A helical minibinder for a CdvA-like coiled-coil protein

The starting design is a 65-residue minibinder that lays two helices against a helical surface of its target, a CdvA-like coiled-coil domain-containing protein from a Candidatus Bathyarchaeota archaeon. All structures and binding effects here are model predictions, and experiments might show something different.

The target sequence is: MASVDYKAILEEIRRGRAALEVLESVIPGYRGYKEREMRRETDRLVRNILYERLIRAKDAIRIAYFSIVERGLSNLYEGMNRLNAVMDRVSERVNHAEYGYAGFFDAIKVKEEALDRMLSFDANLLKVVQEVEDMGQKLMAAGSTEPATSIKERLDALMGSLRELETIFNERKNVILGLKGN

The starting binder sequence is: MDLRLVIKIHEDLLEFFERLAHEAAHGPHPSRADERRYEAIVRRLERAIRAYRRELRRQERRDDD

Structure prediction before any mutation:
Amino acid sequence: MASVDYKAILEEIRRGRAALEVLESVIPGYRGYKEREMRRETDRLVRNILYERLIRAKDAIRIAYFSIVERGLSNLYEGMNRLNAVMDRVSERVNHAEYGYAGFFDAIKVKEEALDRMLSFDANLLKVVQEVEDMGQKLMAAGSTEPATSIKERLDALMGSLRELETIFNERKNVILGLKGN
Amino acid sequence: MDLRLVIKIHEDLLEFFERLAHEAAHGPHPSRADERRYEAIVRRLERAIRAYRRELRRQERRDDD
């Protein structure tokens, strides 16, 4: 898949109905709930893409952290340790989550509103995960050269994006639980 | 500075560079130069961790007295 501008695409999908088209365009093999036999495959595809991007961010953060240690910027150590811990926690939650596609055998009775919300949350989740990866890469590039105050600003921004990601992920869990038709 | 935090930081980095050294030796794009570089980093981190652990034990013995 060529490079995708998730921000522009996600601006188009805030109404929910376009979210399926976005997911189909950016996840190879994604079929959502269209074909019964593909639903477990879709859970795996979504999980793998999110996890792979988060792992890239984790690696970039560790390279930045090594640069910070080599420069002796010890006033950043507590912030970096907290960032690593949150990144690890979020990555493991993503890797072990169910995304709801495998349970869609009963989905004939699922209300369109709940399905639209699930698709919109998945698209938004992809957007925020991409932002986390981008911020991780920028932190890595900054770690060897930028002043400690600039690096701290980048750390704080990345922590903010991780908190946003946790919020979205928690809300998606509630949408999955609501697929019982209530 | 909290020595437990410093030790944890170095242990996290050690695990990471051990993985990079392994990938340089056995991954799809092997590089002997990268492997040697990462192994040198690993040895530096191991030495630092041992020194910090010795200092932590010294502090804990004073606290027990």
């Amino acid at each position: 898949m060529a490079s995708v501008d998730y921000k522009a695409i996600l601006e188009e999908i805030r109404r929910g109905r376009a979210a399926l088209e976005v997911l189909e365009s950016v996840i190879p093999g994604y079929r959502g709930y269209k074909e019964r036999e593909m639903r477990r495959e879709t859970d795996r595809l979504v999980r793998n893409i999110l996890y792979e991007r988060l792992i890239r961010a984790k690696d970039a953060i560790r390279i930045a952290y090594f640069s910070i240690v080599e420069r002796g910027l010890s006033n950043l150590y507590e912030g970096m340790n907290r960032l690593n811990a949150v990144m690890d926690r979020v990555s493991e939650r993503v890797n072990h989550a169910e995304y709801g596609y495998a349970g869609f055998f009963d989905a004939i009775k699922v209300k369109e509103e709940a399905l639209d919300r699930m698709l919109s949350f998945d698209a938004n989740l992809l957007k925020v995960v991409q932002e986390v990866e981008d911020m991780g890469q920028k932190l890595m590039a900054a770690g060897s050269t930028e002043p400690a105050t600039s690096i701290k600003e980048r750390l704080d921004a990345l922590m903010g994006s991780l908190r946003e990601l946790e919020t979205i992920f928690n809300e998606r869990k509630n949408v999955i639980l609501g697929l019982k038709g209530n | 500075m909290d020595l437990r935090l410093v030790i944890k930081i170095h242990e996290d980095l050690l695990e990471f560079f051990e993985r990079l050294a392994h990938e340089a030796a056995h991954g799809p794009h092997p590089s002997r130069a990268d492997e040697r570089r990462y192994e040198a980093i690993v040895r530096r981190l191991e030495r630092a961790i041992r020194a910090y652990r010795r200092e932590l034990r010294r502090q804990e013995r004073r606290d027990d007295d």

The binder's first helix supplies most of the interface. Its Leu5 rests against the target's Tyr77, Glu78 and Asn81, and its Ile9 against Tyr65 and Tyr77. Farther along, binder Leu13 meets target Phe66 and Val69, Phe16 lies across Asp59, Arg62 and Ile63, and Phe17 touches Phe66. From the second helix, binder Ile41 also reaches Phe66, while Arg44 forms a salt bridge with target Glu70. Each step makes one substitution in the working design, the best binder so far, and is judged against it.

The first step changes Ile9 to Ala in the binder's first helix, where the isoleucine contacts the target's Tyr65 and Tyr77. The substitution is predicted to weaken binding and is set aside. The variant has no reliable placement on the target, so its contacts cannot be described. Alanine suits a helix, but its methyl group probably cannot cover the aromatic surface that isoleucine reaches.

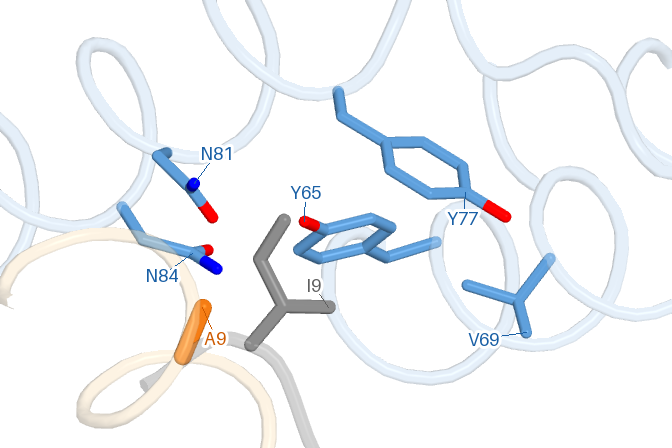
Ile9 to Ala near target Tyr65 and Tyr77, with the old side chain in gray, the new one in orange and the target's residues in blue. These views use one predicted model apiece and draw its polar contacts as dashes; the text goes by what most predictions agree on, which may be fewer bonds.

On the second helix, the next step turns Ile41 to Leu. The isoleucine sits against the ring of target Phe66. This change is predicted to destabilize the complex greatly, so it is dropped. No trustworthy pose emerges. Leucine has the same size and greasy character as isoleucine but branches one carbon farther from the backbone. Shape may therefore matter, though the contacts do not explain so large a loss.

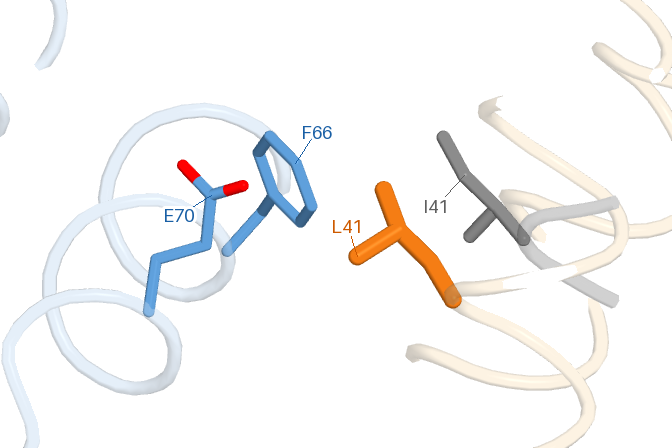
Ile41 to Leu, shown with target Phe66 and Glu70.

Leu13 to Ala alters the middle of the first helix, where the leucine nestles against target Phe66 and Val69. Binding is predicted to weaken sharply, and the binder's position becomes uncertain. Shortening the side chain likely leaves a gap over these nonpolar residues, giving up both close packing and the benefit of shielding them from water. Leu13 stays.

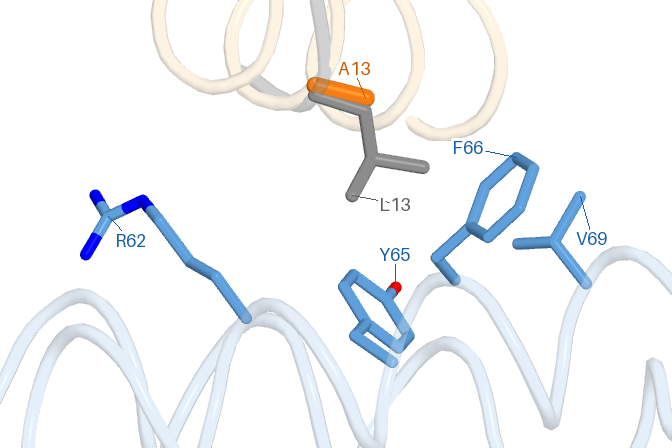
Leu13 to Ala, overlaid on the earlier design's pose, with target Arg62, Tyr65, Phe66 and Val69.

The following step, Arg44 to Ser, replaces the second-helix residue that pairs with target Glu70. It is predicted to destabilize the complex severely and is discarded. The model cannot place this variant with confidence. Serine is short and neutral, so it offers neither the reach nor the charge for a salt bridge, and losing that pairing is the likely cause.

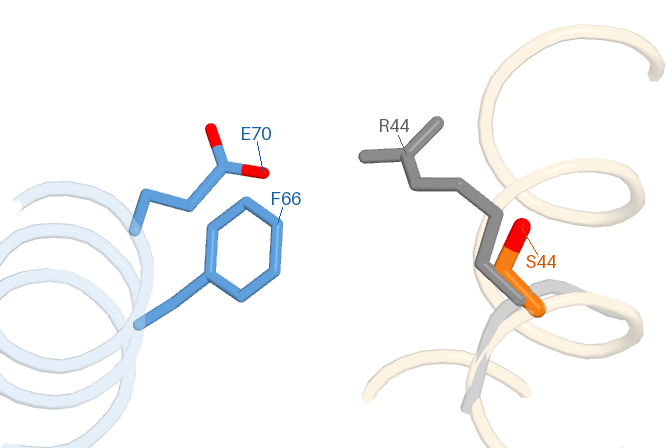
Arg44 to Ser, overlaid on the earlier design's pose, with target Phe66 and Glu70.

Ile9 to Thr returns to the binder residue that touches the target's Tyr65 and Tyr77. The prediction is weaker binding, again without a dependable pose, and the substitution is not kept. Threonine branches next to the backbone as isoleucine does, but it is smaller and carries a hydroxyl group. Branching alone seems insufficient without the nonpolar bulk.

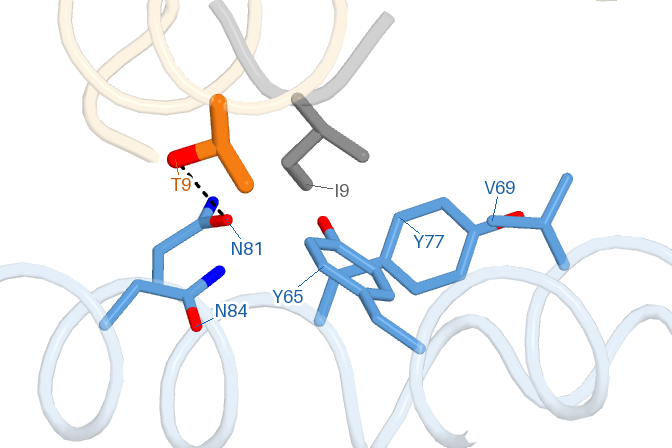
Ile9 to Thr, with target Tyr65, Val69 and Tyr77 among the residues drawn.

Toward the far end of the first helix, Arg19 to Glu reverses the charge of a residue that only grazes target Asp59. The complex is predicted to be strongly destabilized, and no clear binding arrangement is found. Charges act over a distance, so even a marginal contact can matter: glutamate probably repels Asp59 where arginine attracts it. The working design keeps Arg19.

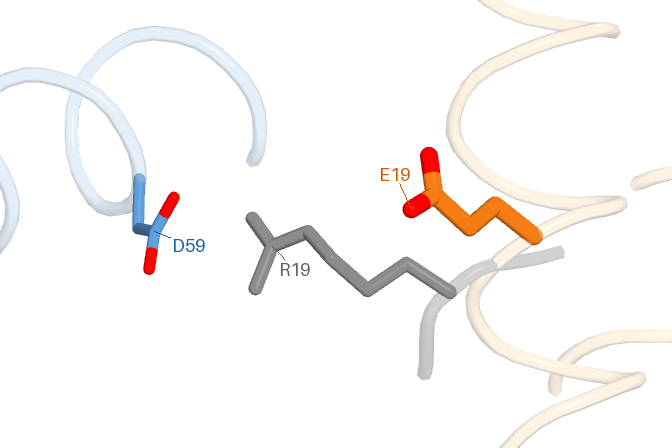
Arg19 to Glu beside target Asp59.

With Ile9 to Lys, a long, positively charged side chain takes the place of the isoleucine against target Tyr65 and Tyr77. This is predicted to weaken binding greatly, and it is rejected. The pose is unresolved. A plausible reason is that lysine fits the aromatic patch poorly and would have to shed water from its charged tip to settle there.

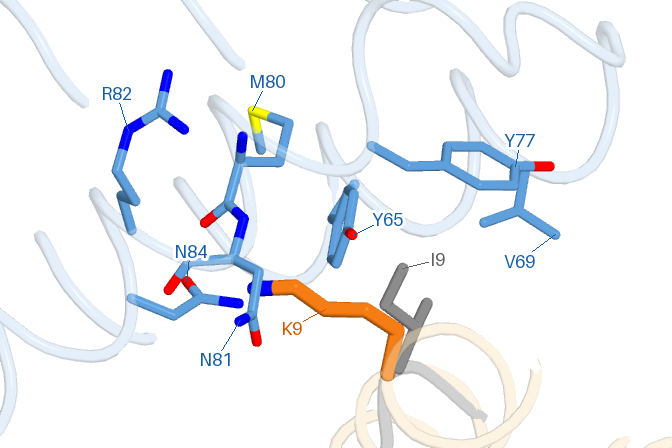
Ile9 to Lys, overlaid on the earlier design's pose, with target residues including Tyr65, Tyr77, Met80 and Asn81.

Ile9 to Leu swaps the same residue, still in contact with target Tyr65 and Tyr77, for its isomer. The swap is predicted to destabilize the complex and leaves the docking in doubt, so the working design is still the starting one. Since alanine, threonine, lysine and leucine all fall short, this site appears to favor isoleucine's particular shape as well as its size and nonpolar character.

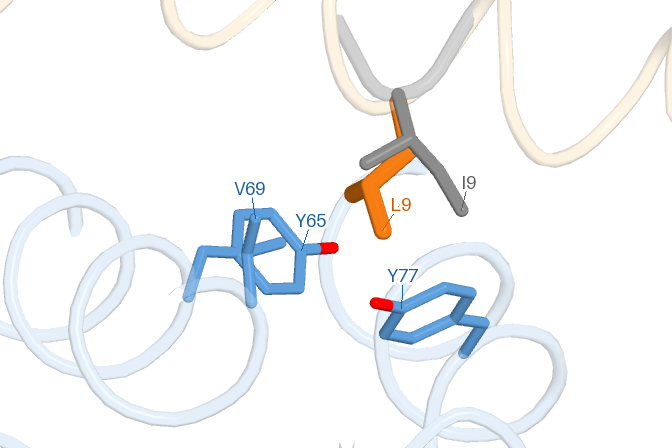
Ile9 to Leu, shown with target Tyr65, Val69 and Tyr77.

The next step is Tyr38 to Asn, at a position on the binder's second helix that has no consistent contact with the target. It is predicted to strengthen binding greatly, and the variant becomes the working design. Asparagine makes no lasting target contact either, and elsewhere binder Ile9 loses its packing against target Tyr65. These contacts do not account for the gain. Removing a bulky ring might let the binder's helices settle differently, but that is conjecture.

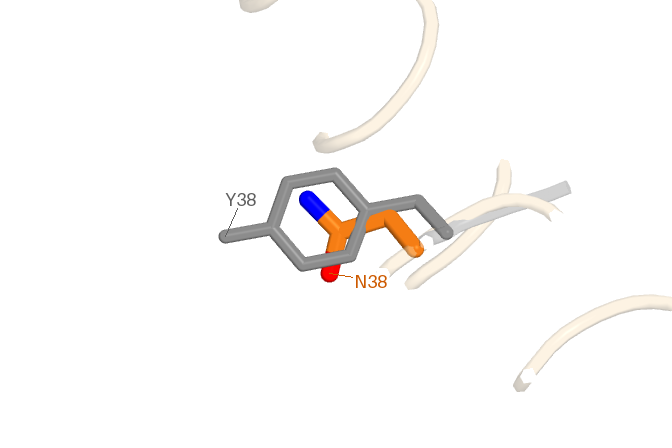
Tyr38 to Asn, with no target residue close enough to be drawn.

In this new background, Asp12 to Met changes a first-helix residue that just brushes target Asn84. Much weaker binding is predicted, with no convincing pose, and Asp12 is retained. So faint a contact does little to explain the result. One possibility is that the negative charge suits the nearby target Arg62, and another is that the longer methionine crowds the edge of the interface.

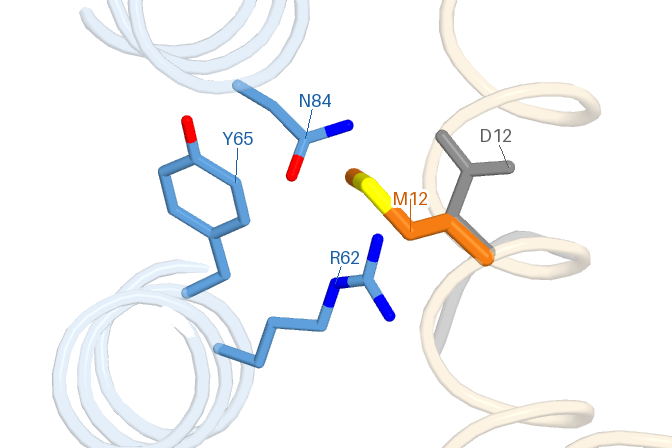
Asp12 to Met, shown with target Arg62, Tyr65 and Asn84.

Ile41 to Lys revisits the second-helix residue that leans on target Phe66. The substitution is predicted to stabilize the complex and is carried forward alongside Asn38. Lysine still packs against Phe66, and binder Leu45 now joins it there. The lysine's flexible hydrocarbon stem may lie along the ring, leaving its charge in water and making room for Leu45, which a branched side chain might not allow. Leucine at position 41 was tested while Tyr38 was still present, so the two replacements are not strictly comparable.

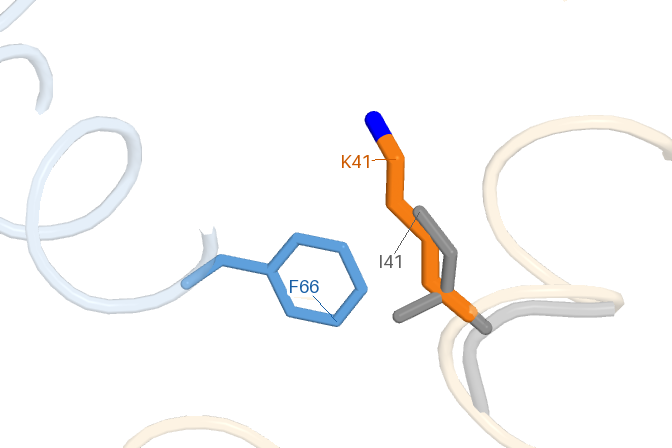
Ile41 to Lys next to target Phe66.

Asp64 to Gly falls in the binder's C-terminal tail, outside the helices, where the aspartate has no regular contact with the target. Predicted binding is essentially unchanged. Glycine does not engage the target either, and a loose tail probably tolerates both the lost charge and the extra flexibility. With nothing gained, the working design keeps Asp64.

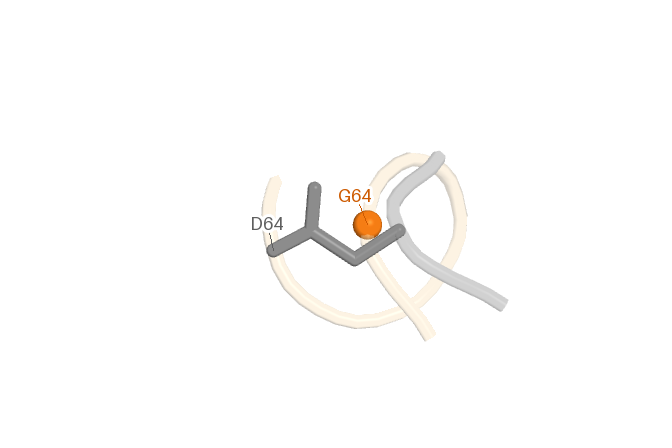
Asp64 to Gly, with no target residue within drawing range.

Leu13 to Phe puts an aromatic ring at the center of the first helix, where the leucine now contacts target Arg62, Tyr65 and Val69. The change is predicted to destabilize the complex greatly and is not adopted. No pose can be assigned with confidence. A rigid ring may be too large for this space, and together with the alanine result, that suggests a site matched to leucine's size.

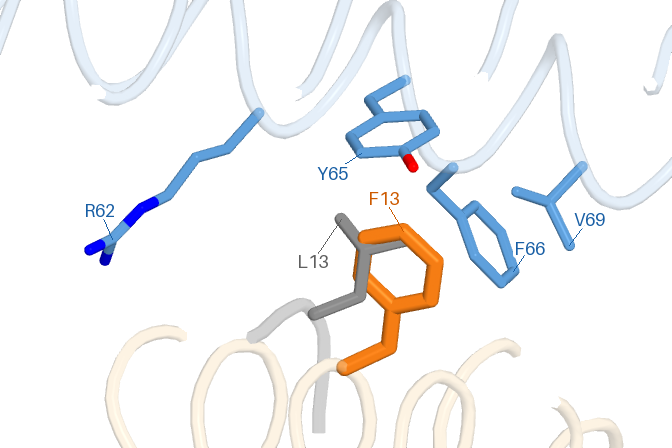
Leu13 to Phe, shown with target Arg62, Tyr65, Phe66 and Val69.

Near the binder's N-terminus, Leu3 to Tyr alters a first-helix residue with no persistent target contact. The complex is predicted to be about as stable as before, and Leu3 remains. Tyrosine likewise finds no partner on the target, presumably because this position lies off the binding face.

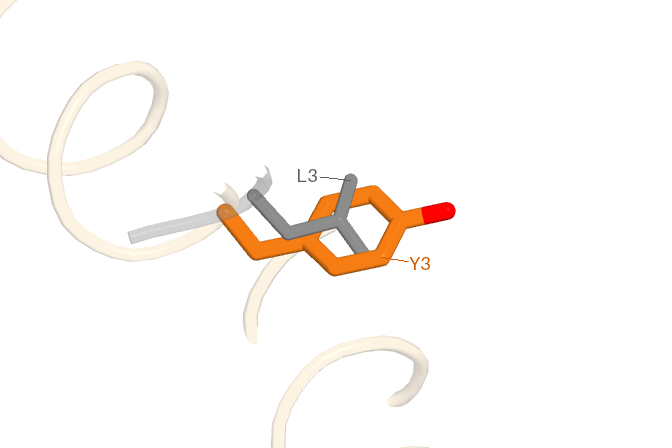
Leu3 to Tyr, with no target residue near enough to appear.

Phe16 to Met replaces the binder ring that spans target Asp59, Arg62 and Ile63. A large predicted weakening of binding follows, along with an uncertain pose, so the ring is kept. A flat aromatic face can cover Ile63 and the carbon portions of the charged residues, and may also interact with the positive charge of Arg62. Methionine, though nonpolar, is probably too narrow and flexible to do the same.

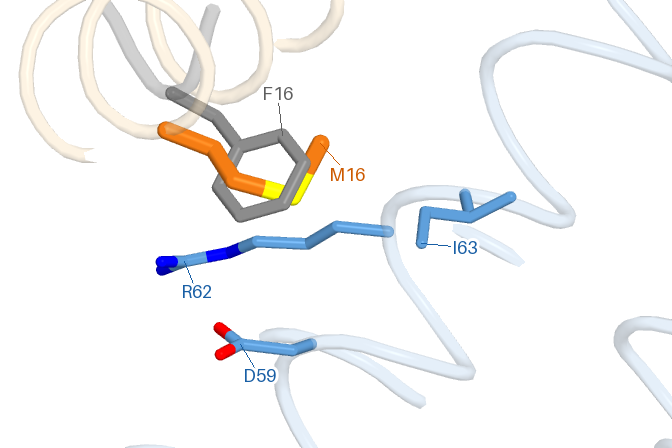
Phe16 to Met, shown with target Asp59, Arg62 and Ile63.

Val6 to Ala trims a first-helix side chain that rests on target Tyr77. It is predicted to strengthen binding and joins the working design. Alanine keeps the contact with Tyr77, and binder His10, one helical turn along, now packs against that ring too. The smaller side chain may let the helix sit closer, and alanine's greater preference for helices could also help.

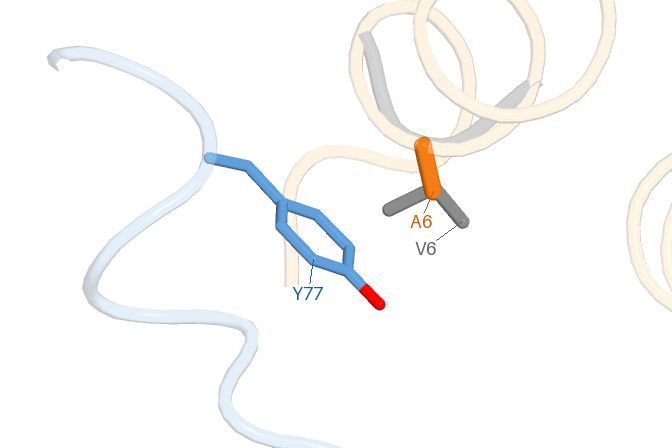
Val6 to Ala against target Tyr77.

The best design overall combines Val6 to Ala, Tyr38 to Asn and Ile41 to Lys. It is predicted to bind far more strongly than the starting design, and its interface is modelled with confidence.

The final binder sequence is: MDLRLAIKIHEDLLEFFERLAHEAAHGPHPSRADERRNEAKVRRLERAIRAYRRELRRQERRDDD

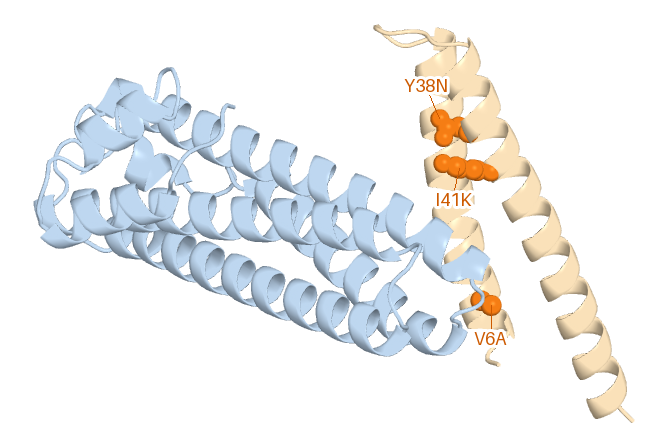
The whole final complex, with the target in pale blue, the binder in pale orange and the side chains that differ from the start as orange spheres.

The predictions favor a binder that covers the target's Tyr77 and Phe66 with closely fitted side chains. Around Tyr77, they favor a small alanine at binder position 6 and isoleucine at 9, which in the final design also touches target Met80 and Asn81. Binder Leu5 and His10 share that ring, and Lys8 hydrogen-bonds to Asn81, though these positions were not varied. Farther along, the preference is for leucine at 13, against target Arg62, Tyr65 and Val69, and an aromatic ring at 16, over Asp59, Arg62 and Ile63. Target Phe66 is covered by binder Phe17, Leu45 and position 41, where flexible lysine is favored over isoleucine.

At the edges, the predictions favor arginine at binder position 44 to pair with target Glu70, and at 19, which ends up in a salt bridge with Asp59 despite the like charge of nearby Arg62. They also prefer aspartate to methionine at 12 and asparagine to tyrosine at 38, for reasons the contacts leave open, while the substitutions at 3 and 64 make little difference. What they disfavor is shrinking, charging or reshaping position 9, going smaller or larger at 13, putting leucine at 41, removing the ring at 16, and losing the positive charges that face the target's acidic residues.